User: The target is a glyoxalase/bleomycin resistance protein/dioxygenase superfamily protein from Actinomycetes.

Target sequence: MTHIGSAFLPVSDPEAAAKWYSGTFGWQVLSIEDHAAVLQTSGSAKLTLMGPKSGISAQPGLAWAPFNLIAADLDELRERLNQIGGDVGEVNGDDETCFWFTAKDSDGNTLLIADR

Starting minibinder: SKLTEEQKEKSASILNKFSDIFKKYMPDKEDRHALLVQIAAVILLVNEGKVTLEDLAQFREHVRGLIEADPETTEEFMKEFSEVLKELEELRN

Co-folded model of the target and the binder:
């Protein structure tokens, strides 16, 4: 069986970004180094936040989401993201496919949140 | 975000074209679903003027990395994917 081990995301400051994701989603910070930070998501996958010293070529502020987040309570998460200024979009979709919305993290990276 | 009826129709057409391509090349239903939600989000952000051509080029390479096929099949997929992606690029205008 094969699993996604980590999603990777460019950030301007690994420590600051780790605090943002931990504070926003409640994820445990596993490590913080000069070049990257790693968090444990609520599932099996990790999130690796790649700073400028990591050699990552992508700039922070991705205009598309490289992964999606599955949230059991979409409205609760949307409200939380709105409170912290995450540039939260309208809810889209339907009961046949899923409901989803977009938001931005502290570096302007696009987050895609769906209920399934 | 406010979309015109024309924008909604073009967006739906583009999404359906991607769906047909993914059914042809991606056997896992959950993988297709996840990618289609990503596509729907990219289409929305394109309509909102938030996506550059460079962003779409990066997204195309991201999608190339998701396909698990031999090189020939991957290039066939990417050819079909890129043709529909051009329609999405034109929504920016």

All structures and effects on binding here are computed estimates, untested by experiment.

With the starting binder as the template, what do the swaps S1H and V37Y do?

Advisor: Predicted affinity decreases sharply. Binder S1 has no steady target contact, whereas V37, on helix 2, rests against target C98, W100 and L112. The variant cannot be placed reliably. Tyrosine may be too bulky there, though the swaps are not tested separately.

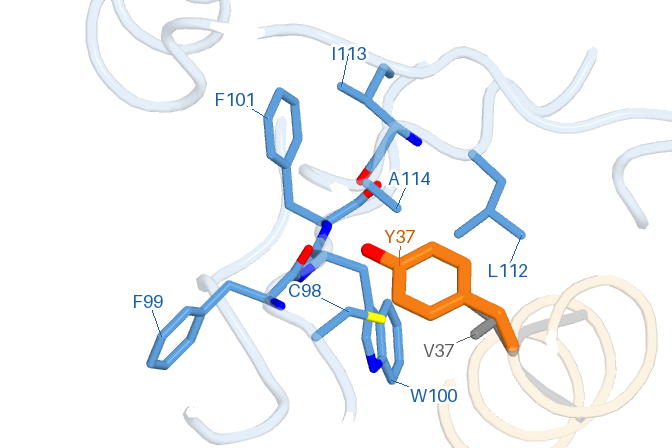
V37Y is overlaid on the template's pose near target C98, W100 and L112, with the old side chain gray, the new one orange and target residues blue. Here and below, any dashes link polar atoms that lie close in one sampled model; the text follows the consensus of the predictions, so the two can differ.

User: What about L44M with D55P?

Advisor: This is a much poorer predicted binder, with no dependable pose. In the template, L44 touches target W100, while D55, on helix 3, meets target A63 and hydrogen-bonds through its backbone to target W64. Proline could distort that backbone, but methionine may also contribute.

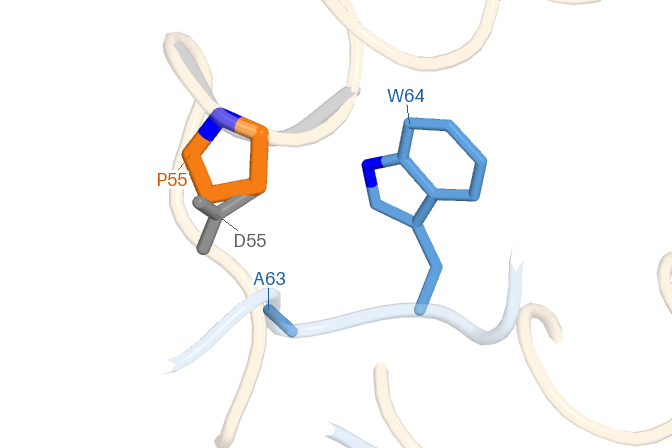
D55P is shown beside target A63 and W64.

User: And D55L with F59S?

Advisor: The pair is predicted to be very damaging. Both original residues contact target W64, and the variant's placement is uncertain. Serine would remove an aromatic partner for that tryptophan, which plausibly explains part of the loss.

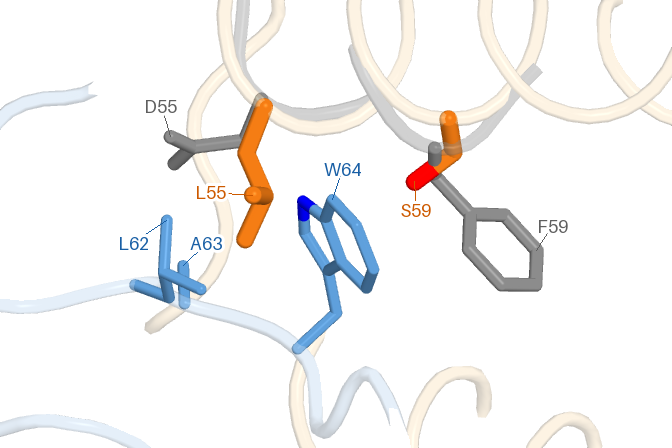
D55L and F59S are overlaid on the template's pose near target A63 and W64.

User: How do H33L and F59Y fare?

Advisor: Predicted affinity decreases. Binder H33 lies against target C98 and hydrogen-bonds to the backbone of target R116. Leucine's side chain cannot make that bond, and tyrosine adds a hydroxyl to the ring beside target W64. Without a trustworthy pose, either could be responsible.

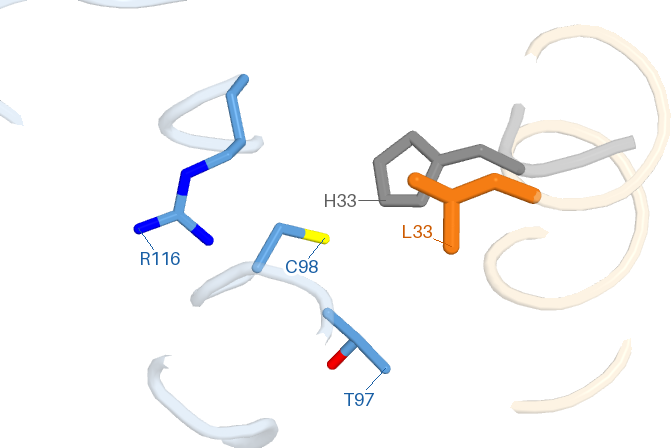
H33L is shown with target T97, C98 and R116.

User: What does Q38D do alone?

Advisor: It gives a poorer predicted binder. Q38, on binder helix 2, hydrogen-bonds to the target backbone at A65 and P66 and touches target L112. The new contacts are unresolved, but aspartate is shorter and cannot donate side-chain hydrogen bonds, so it probably suits this loop less well.

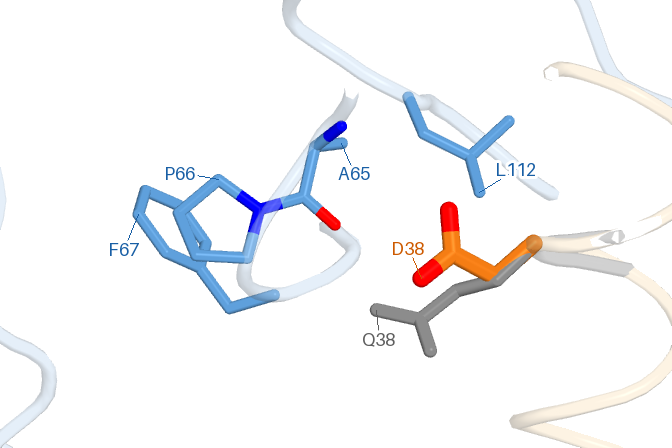
Q38D is shown with target A65, P66 and L112.

User: And Q38Y together with L44I?

Advisor: Predicted affinity falls steeply, and no clear binding arrangement emerges. A rigid ring may not fit where glutamine meets the target loop, and isoleucine's branching could alter the contact with target W100.

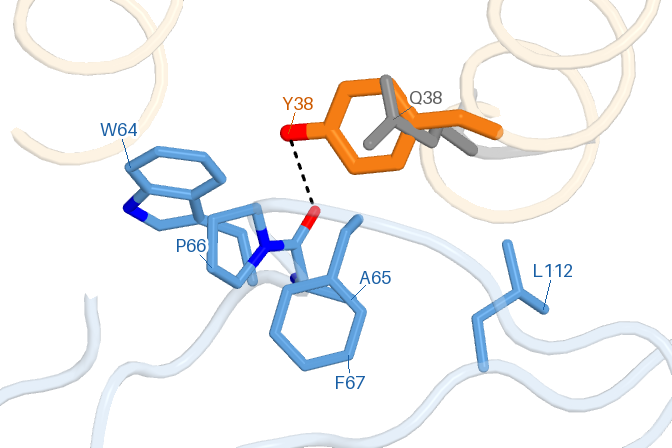
Q38Y is shown near target A65, P66 and L112.

User: What happens with H33Y and D55V?

Advisor: They are predicted to be highly damaging. The swaps affect two regions at once, those facing target C98 and R116 and target A63 and W64. The modeled complex is too uncertain to show which matters more.

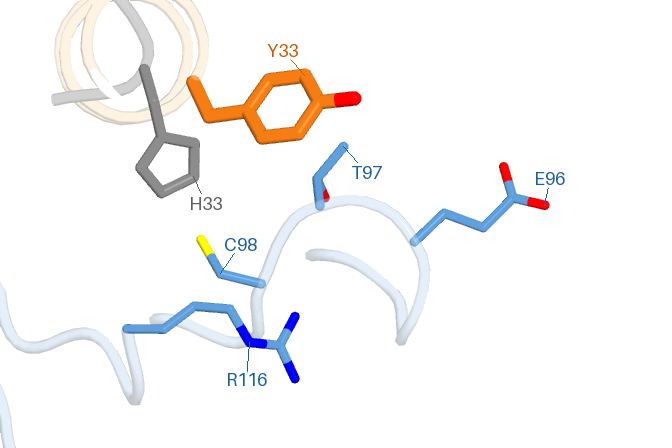
H33Y is shown beside target T97, C98 and R116.

User: How about L44H and L45V?

Advisor: The result is a far poorer predicted binder, lacking a reliable pose. Binder L44 leans on target W100, while L45 only grazes target A63, T102 and T110. A more polar histidine and a shorter valine may together cover this surface less well.

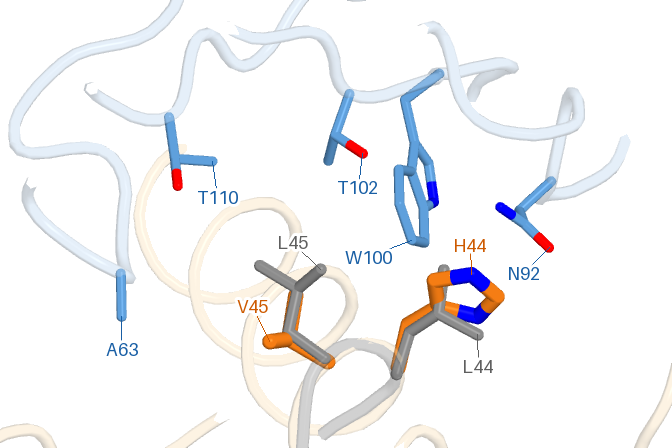
L44H and L45V are shown with target A63, W100, T102 and T110.

User: What do H33R and Q38R do?

Advisor: They are predicted to be tolerated, with about the same affinity, so the template stays. Binder R33 contacts target T97 and hydrogen-bonds to its backbone, though it sits near the positive charge of target R116. Binder R38 keeps the bond to target P66 and the contact with L112. Flexible hydrogen-bond donors seem acceptable at both positions.

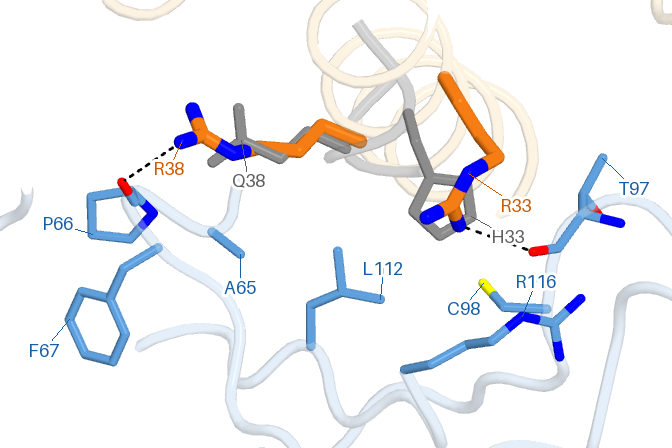
H33R and Q38R are shown with target P66, T97, L112 and R116.

User: And H33W with H62M?

Advisor: Predicted affinity decreases greatly. Binder H62 normally sits against target W64 and P66, and H33 bonds to the target backbone at R116. Losing either histidine's fit could matter, but the variant has no credible pose to confirm this.

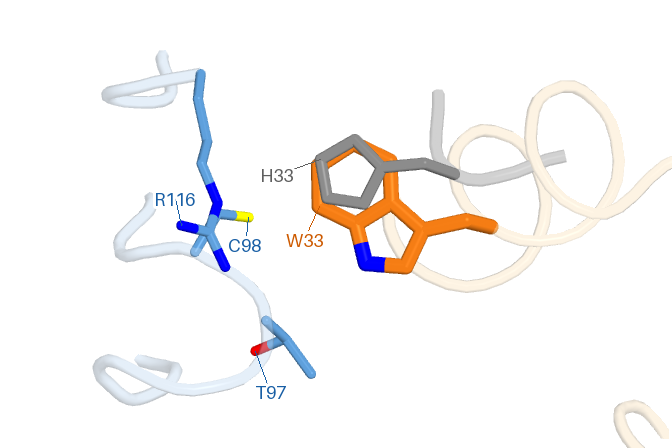
H33W is shown near target T97, C98 and R116.

User: What about Q58A?

Advisor: The swap is predicted to be damaging. Both glutamine and alanine touch target W64 from helix 3, but the smaller side chain presumably covers less of the ring.

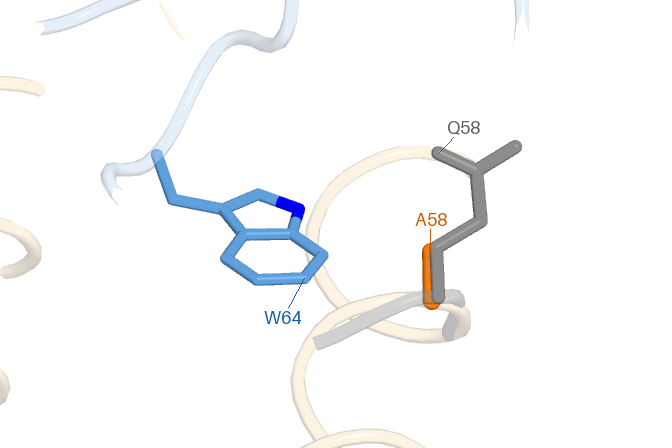
Q58A is shown beside target W64.

User: How does L45N fare?

Advisor: It makes a much poorer predicted binder, with no settled placement. Leucine's glancing contacts with target A63, T102 and T110 hardly explain so large a loss. Asparagine is polar and a weaker helix former, so it may unsettle binder helix 2.

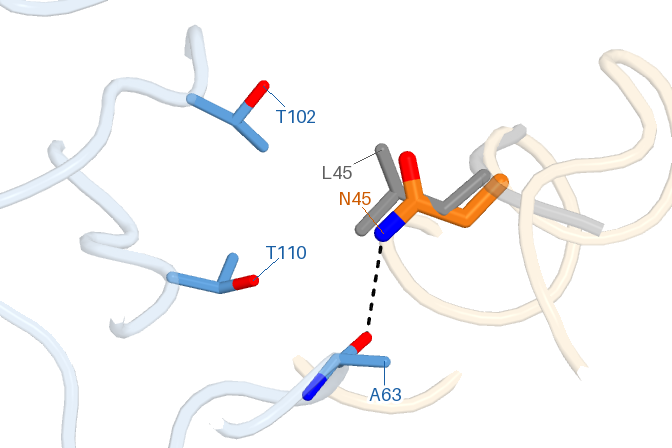
L45N is shown with target A63, T102 and T110.

User: What does V37L do?

Advisor: Predicted affinity increases greatly, and this variant becomes the template. Leucine meets target C98, W100 and L112 just as valine does, and its extra reach probably fills that hydrophobic patch better. Nearby, binder Q38 and the backbone of binder A34 gain hydrogen bonds to target N68, while Q38 loses its bond to target A65.

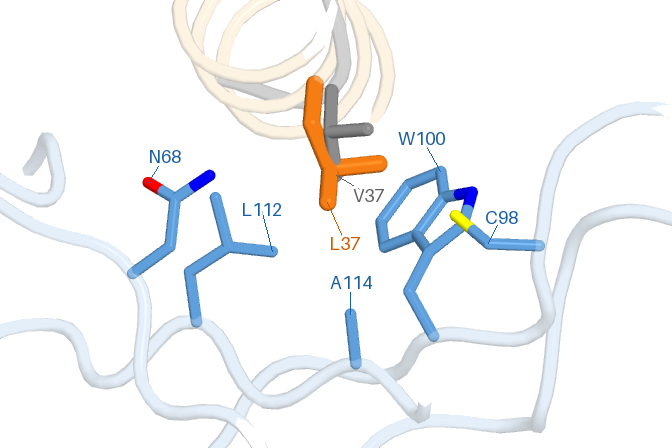
V37L is shown with target N68, C98, W100 and L112.

User: And F22I with L66V?

Advisor: The pair is predicted to be advantageous and joins V37L in the template. Neither position, on binder helices 1 and 3, has steady target contact before or after, so contacts do not explain the gain. A change in the binder's internal packing is possible.

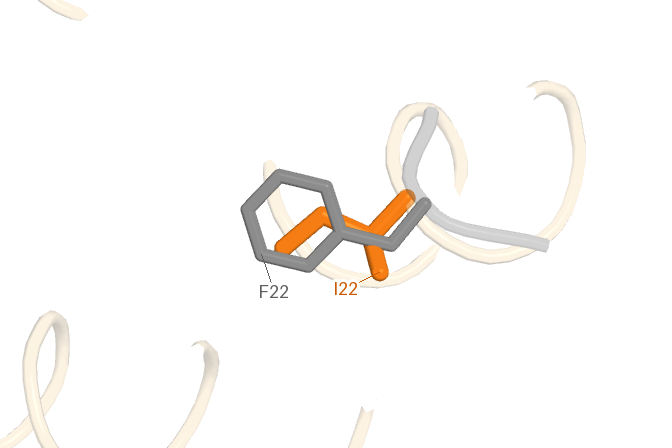
F22I is shown with no target residue close enough to draw.

User: What happens with A34S and L88V?

Advisor: This is a better predicted binder, and both swaps enter the template. Binder S34 hydrogen-bonds to target N68, where alanine uses its backbone, while position 88, on helix 4, makes no steady target contact. Binder L37 gains contact with N68, Q38 loses its bond there, and the starting backbone bond from binder D55 to target W64 reappears. A small hydroxyl plausibly suits the N68 amide, but neither swap is isolated.

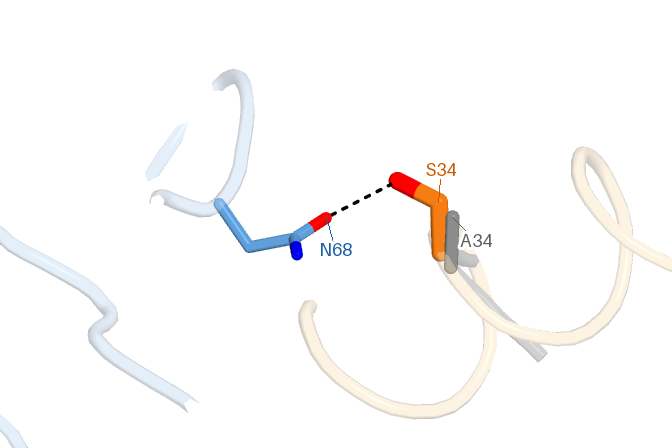
A34S is shown beside target N68.

User: How about H62F?

Advisor: Predicted affinity decreases sharply, so the template keeps histidine. Phenylalanine still touches target W64 and P66, and binder Q38 gains bonds to the target backbone at A65 and P66. However, binder S34 loses its bond to target N68, and binder Q38 and V42 lose contact with target L112 and W64, respectively. The larger, nonpolar ring may shift how the binder sits.

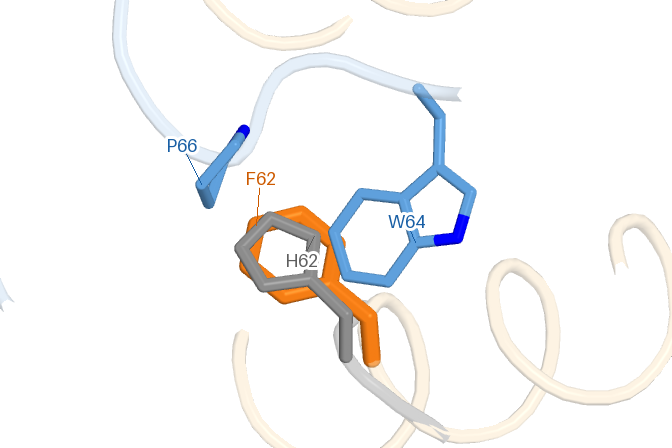
H62F is shown with target W64 and P66.

User: Which design is best overall?

Advisor: The one carrying F22I, A34S, V37L, L66V and L88V, a far better predicted binder than the start, with a confidently modeled interface.

Final sequence: SKLTEEQKEKSASILNKFSDIIKKYMPDKEDRHSLLLQIAAVILLVNEGKVTLEDLAQFREHVRGVIEADPETTEEFMKEFSEVLKEVEELRN

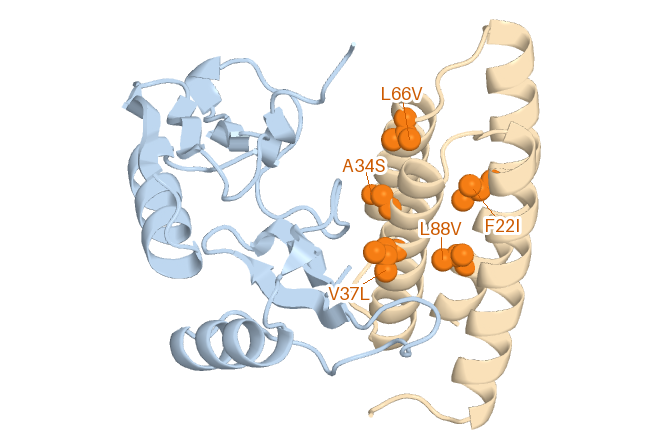
The final complex shows the target in pale blue and the binder in pale orange, with side chains that differ from the start as orange spheres.

User: What does this target want from a binder?

Advisor: The predictions favor a hydrophobic face on binder helix 2, with L37, A40, A41 and L44 covering target W100 and its surroundings. Leucine at 37 is the clearest single gain. Beside that face, they favor hydrogen-bonding side chains: H33 for the backbone of target R116, S34 for target N68, and a long, flexible Q38, which ends up against target L112. On helix 3, binder D55, Q58, F59 and H62 gather around target W64, helped by V42 from helix 2. Binder K50 adds a salt bridge to target D87.

Single swaps argue against aspartate at binder position 38, asparagine at 45, alanine at 58 and phenylalanine at 62. Large aromatics at 33, 37 or 38 and replacements at 44, 55 or 59 also look unfavorable, though that evidence comes only from paired swaps.